Student: The target is cyclic diguanosine monophosphate-binding protein.

Target sequence: MVDDRRIFSRIPFVANAHVLNTEGDVYLNCRVIDVSLNGLLISRPDNWSGKLTDNFTVDLLLNEAQIVIKMQAEVAHLDANSIGFHCKLIDLDSITHLKKLVELNLADEGLLYRELSALVDMPEN

Starting minibinder: HNREINYRAFLDRNRRLLPAIKRALRERPGDRALRRFARRYARNFLAFLTDDDAARTFDRMRRESEELRREFDELLRQ

Tutor: All structures here, and every verdict on whether a swap helps or harms binding, are computed rather than measured.

Student: Does predicted binding get worse or better when the binder's arginine 8 goes to glycine?

Tutor: Better, most likely. The starting design has no reliably modelled position on the target, whereas this variant docks, with Gly8 making a backbone-to-backbone hydrogen bond to the target's Lys88. Glycine has no side chain, which probably lets the two backbones come close. This variant becomes the parent, the design that further swaps are made on and compared with.

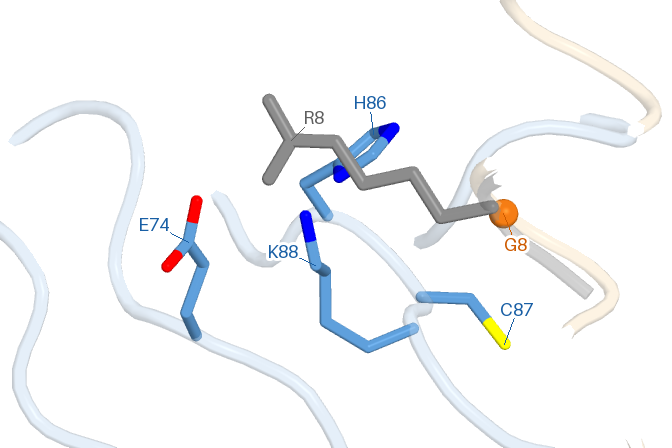
Arginine 8 to glycine, with the old side chain in gray, the new residue in orange, and target residues Glu74, His86, Cys87 and Lys88 in blue. In every panel, a dashed line is a polar contact in that particular model; a bond that most other predictions lack is treated as absent in the text.

Student: Any binding benefit from glutamate 4 to tyrosine?

Tutor: No predicted benefit, and no harm. Glu4 lies against the target's Leu89, Ile90 and Asp91. Tyrosine keeps those and also reaches Lys70, Met71 and Gln72, while the binder's Leu49 loses a backbone hydrogen bond to the target's Tyr113. Touching more surface need not help, and the parent stays.

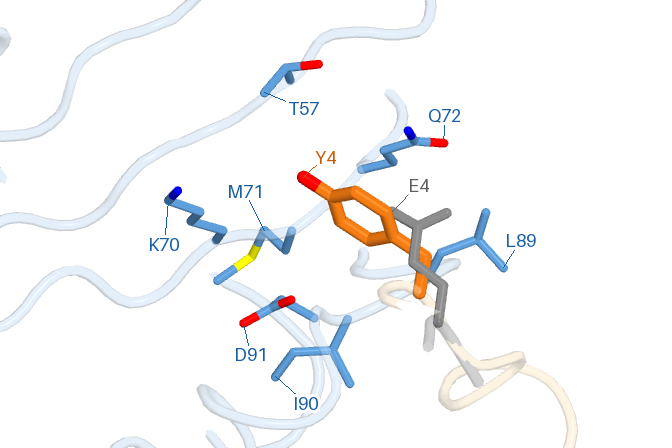
Glutamate 4 to tyrosine, near target residues Lys70, Gln72, Leu89 and Asp91.

Student: If the aspartate 12 to asparagine variant were built, would it beat the parent?

Tutor: Probably not; it is expected to fall short. Asp12 hydrogen-bonds to the target's His86, while the neutral amide finds no lasting partner. The binder's Asn2, Arg35 and Leu49 lose contacts too, so the cost may not be purely local. Aspartate stays.

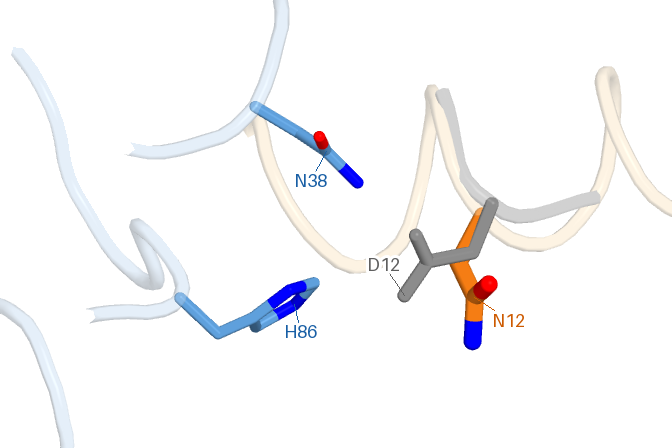
Aspartate 12 to asparagine, beside target residues Asn38 and His86.

Student: Would arginine 43 to methionine hurt the binder's grip?

Tutor: Yes, predicted binding weakens greatly. Arg43 only grazes the target's Val120, yet with methionine no dependable bound arrangement emerges. That slight contact doesn't explain so large a loss. The parent keeps arginine.

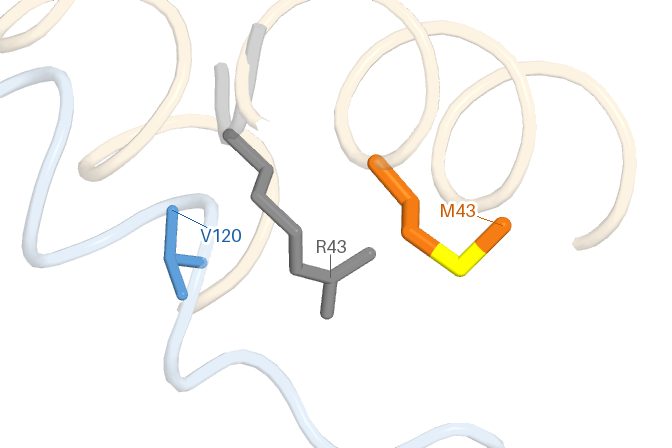
Arginine 43 to methionine, overlaid on the parent's pose near the target's Val120.

Student: Is modelled binding worse or better with glycine 8 to tryptophan?

Tutor: Far worse, most likely. Gly8 bonds to the backbone of the target's Lys88, but the tryptophan variant cannot be placed with confidence. Arginine and tryptophan differ chemically and are both large, which suggests that there is little room beside this target strand. Glycine stays.

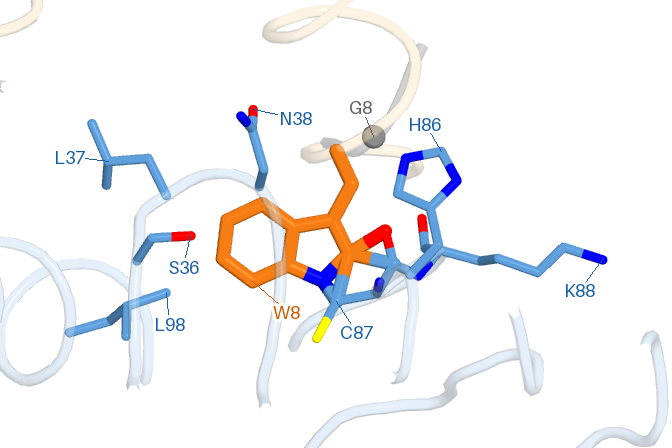
Glycine 8 to tryptophan, among target residues Leu37, Asn38, His86, Cys87 and Lys88.

Student: Is anything gained from phenylalanine 45 to alanine?

Tutor: Nothing. It's a severe predicted liability, and is dropped. Phe45 rests on Leu112 and Leu116 in a target helix, and with alanine the docking becomes uncertain. A methyl group presumably cannot cover the hydrophobic surface that the ring does.

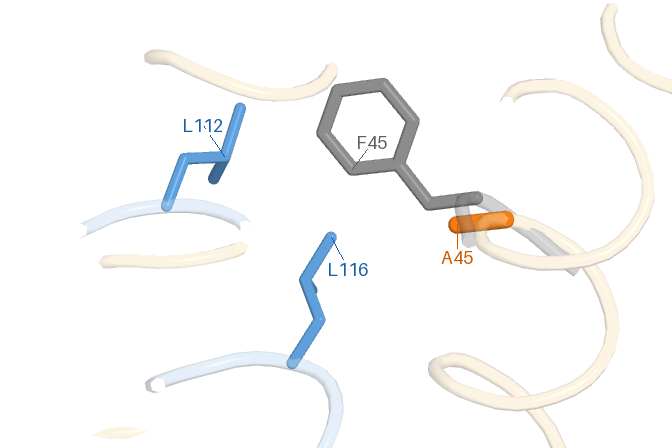
Phenylalanine 45 to alanine, overlaid on the parent's pose by target residues Leu112 and Leu116.

Student: Would a tyrosine 7 to methionine variant outdo the parent?

Tutor: Probably not; it is predicted to fall far short. Tyr7 nestles among the target's Leu37, Cys87, Ile90 and Leu98, and hydrogen-bonds to the backbones of Leu37 and Lys88. Methionine yields no convincing complex. It is hydrophobic too, so the site seems to need the ring's shape, its hydroxyl, or both. Tyrosine remains.

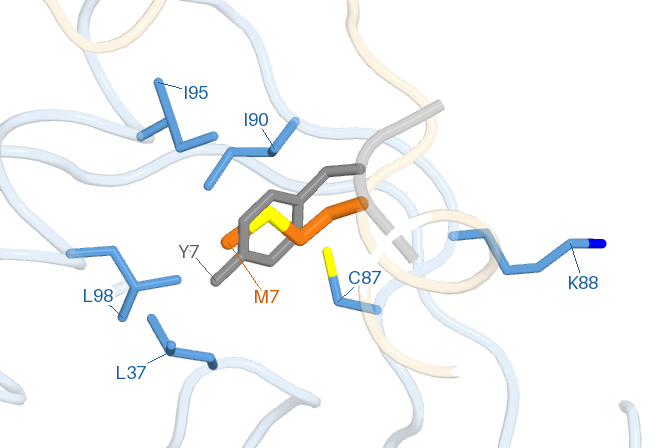
Tyrosine 7 to methionine, with target residues Leu37, Cys87, Lys88, Ile90 and Leu98.

Student: Would aspartate 12 to histidine loosen the binder's hold?

Tutor: No, predicted binding holds steady, and the parent is kept. Like asparagine, histidine gives up the hydrogen bond to the target's His86 and finds no stable replacement, and some contacts elsewhere disappear. Losing that bond therefore cannot by itself explain asparagine's result, and the contacts leave the difference unresolved.

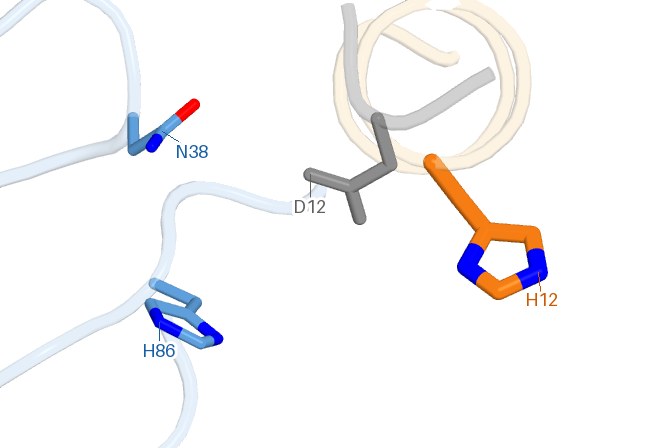
Aspartate 12 to histidine, beside target residues Asn38 and His86.

Student: Does arginine 15 to methionine make binding worse or better?

Tutor: Better, by the prediction. Arg15 forms a salt bridge with the target's Glu109, whereas methionine leans on the target's Leu112. The binder's Leu49 also loses its backbone hydrogen bond to the target's Tyr113. Water competes for charged groups, so covering a leucine may be worth more here than the ion pair. Met15 joins Gly8 in the new parent.

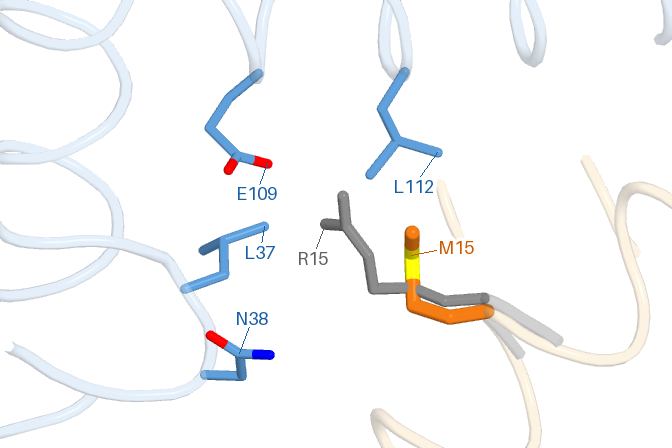
Arginine 15 to methionine, near target residues Leu37, Asn38, Glu109 and Leu112.

Student: Any benefit from phenylalanine 48 to aspartate?

Tutor: None. It's modelled as a major liability. Phe48 presses against the target's Ile95 and Lys99, and its backbone hydrogen-bonds to that lysine. The aspartate variant has no trustworthy placement. A negative charge near lysine might look attractive, but this spot probably needs nonpolar bulk against the isoleucine and the lysine's carbon chain. Phenylalanine stays.

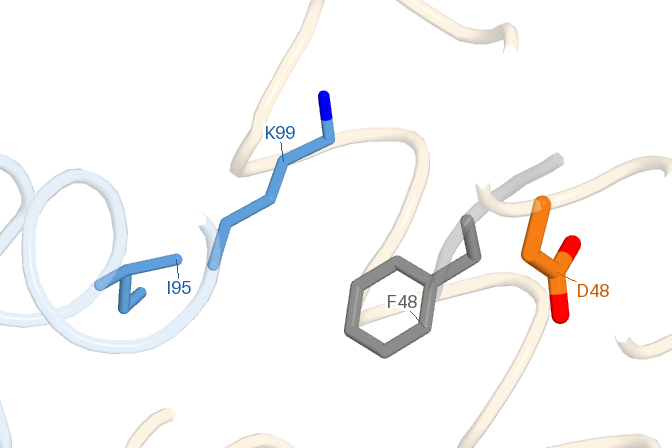
Phenylalanine 48 to aspartate, with target residues Ile95 and Lys99.

Student: Assuming the alanine 54 to threonine variant were built, would it be predicted to bind better than the parent?

Tutor: Most likely, yes. Ala54 only brushes the target's Ile95, Thr96 and Lys99. Threonine sits against Ile95 and hydrogen-bonds to the other two, so its methyl and hydroxyl appear to suit this mixed surface. Among other shifts, the binder's Asp52 gains a salt bridge to the target's Lys100, while Asp12 lets go of the target's His86. Thr54 is carried forward.

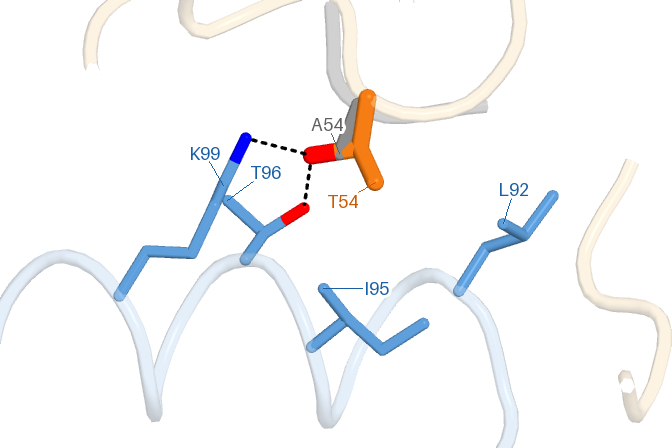
Alanine 54 to threonine, among target residues Leu92, Ile95, Thr96 and Lys99.

Student: Would arginine 3 to proline hurt the grip?

Tutor: No, binding is expected to stay level. Either residue in this binder loop touches the target's Leu92 and makes a backbone hydrogen bond with it. Proline can still accept such a bond through its carbonyl, which may be why it is tolerated. The parent is unchanged.

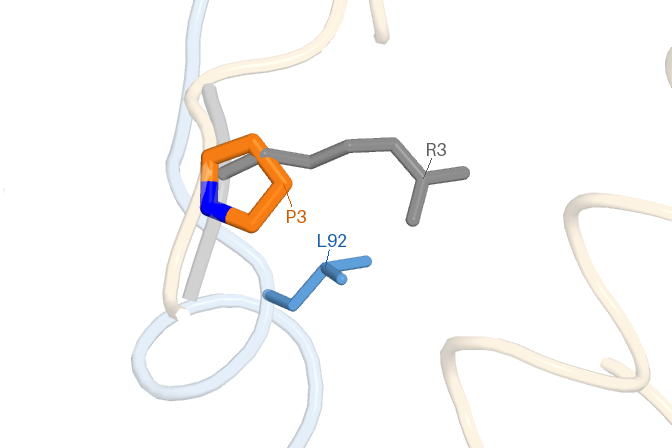
Arginine 3 to proline, next to the target's Leu92.

Student: Worse or better with threonine 50 to leucine?

Tutor: Neither, by the prediction. Both side chains lie against the target's Tyr113, and leucine picks up no new partner. Extra hydrophobic bulk seems to add little at this end of the binder's second helix, so threonine stays.

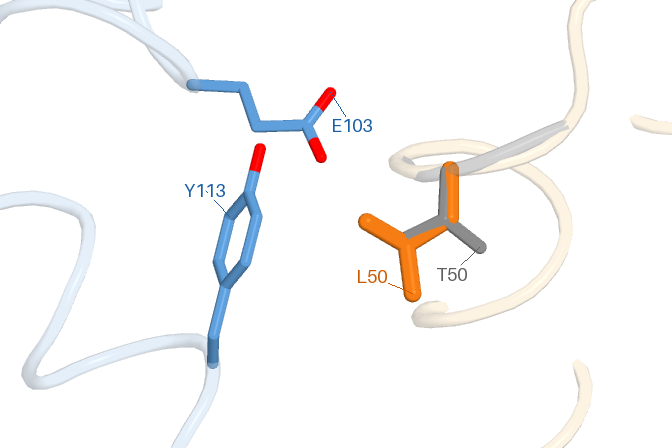
Threonine 50 to leucine, near target residues Glu103 and Tyr113.

Student: Does binding gain from leucine 46 to glutamate?

Tutor: No, it's a predicted liability. Leu46 fits against the target's Tyr113 and Leu116, whereas glutamate merely skims Leu116, Ser117 and Val120. The binder's Tyr41 also parts from the target's Leu119. A carboxylate is probably a poor match for this largely oily helix face, and leucine is retained.

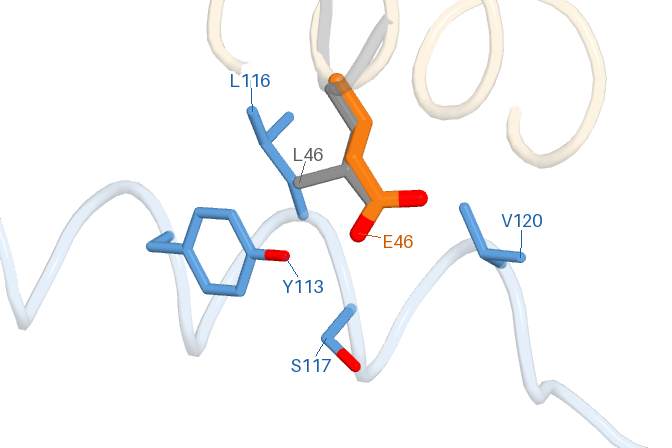
Leucine 46 to glutamate, with target residues Tyr113, Leu116, Ser117 and Val120.

Student: Would the leucine 49 to tyrosine variant beat the parent?

Tutor: Probably not; its computed binding is much worse. Tyrosine meets the same target residues as leucine: Leu37, Leu112 and Tyr113. Elsewhere, though, the binder's Asn2, Leu11 and Tyr41 lose contacts with the target's Asp93, Leu37 and Leu119, respectively. The larger ring may wedge the surfaces apart, disturbing even distant positions. Leucine stays.

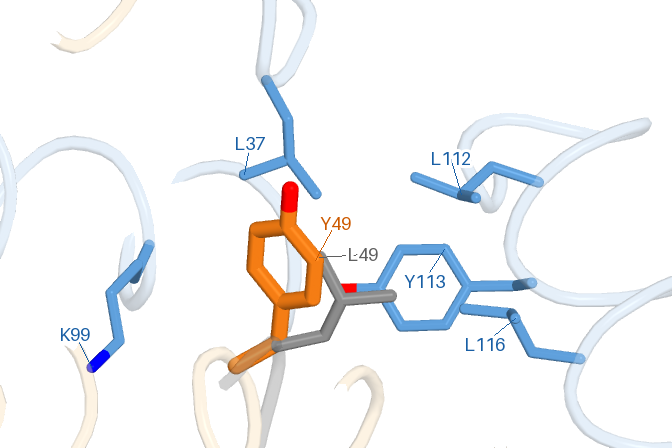
Leucine 49 to tyrosine, among target residues Leu37, Leu112 and Tyr113.

Student: Would leucine 25 to isoleucine weaken the hold?

Tutor: No, modelled binding is about the same. Both isomers touch the target's Met122, so the branching seems unimportant. The binder's Leu18 gains contact with the target's Leu116, while its Tyr41 loses the target's Leu119. The parent stands.

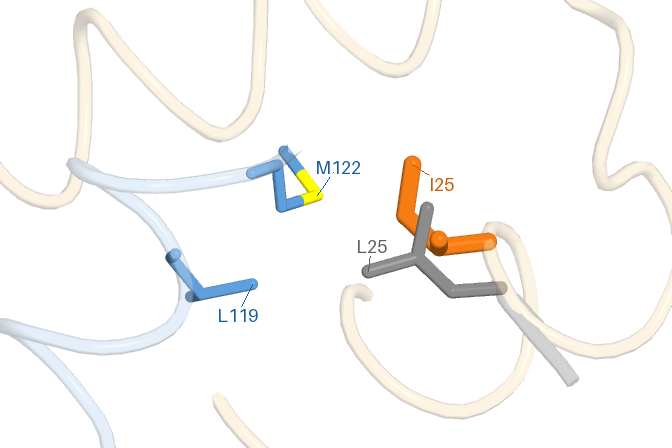
Leucine 25 to isoleucine, beside target residues Leu119 and Met122.

Student: Which design is best overall?

Tutor: The one combining arginine 8 to glycine, arginine 15 to methionine and alanine 54 to threonine. It is predicted to bind far better than the starting design, with a confidently modelled interface.

Its sequence: HNREINYGAFLDRNMRLLPAIKRALRERPGDRALRRFARRYARNFLAFLTDDDTARTFDRMRRESEELRREFDELLRQ

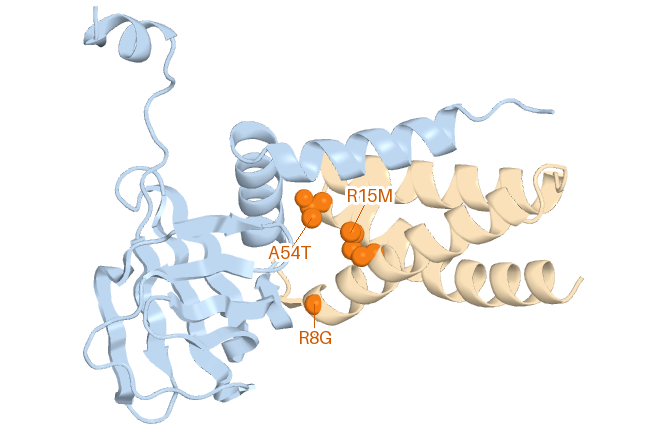
The whole final complex, with the target pale blue, the binder pale orange, and side chains that differ from the start as orange spheres.

Student: So what does this target want from a binder?

Tutor: The predictions favor close backbone pairing along the target's Lys88 to Leu92, supplied by binder positions 3, 5, 7 and 8, with tyrosine at 7 as an anchor and glycine at 8 apparently making room.

They also favor hydrophobic side chains against the target helix bearing Leu112, Tyr113 and Leu116: methionine at binder position 15, phenylalanine at 45, and leucines at 46 and 49. Against the target helix bearing Ile95, Thr96 and Lys99, they prefer phenylalanine at 48 and, at 54, a threonine that can both pack and hydrogen-bond.

Binder positions 3, 4, 25 and 50 tolerate the swaps tried. Arginine is worth keeping at 43, and aspartate or histidine is preferred to asparagine at 12, although the contacts don't say why. The predictions argue against bulk at 8, tyrosine at 49, losing the rings at 7 or 45, and acidic side chains at 46 or 48.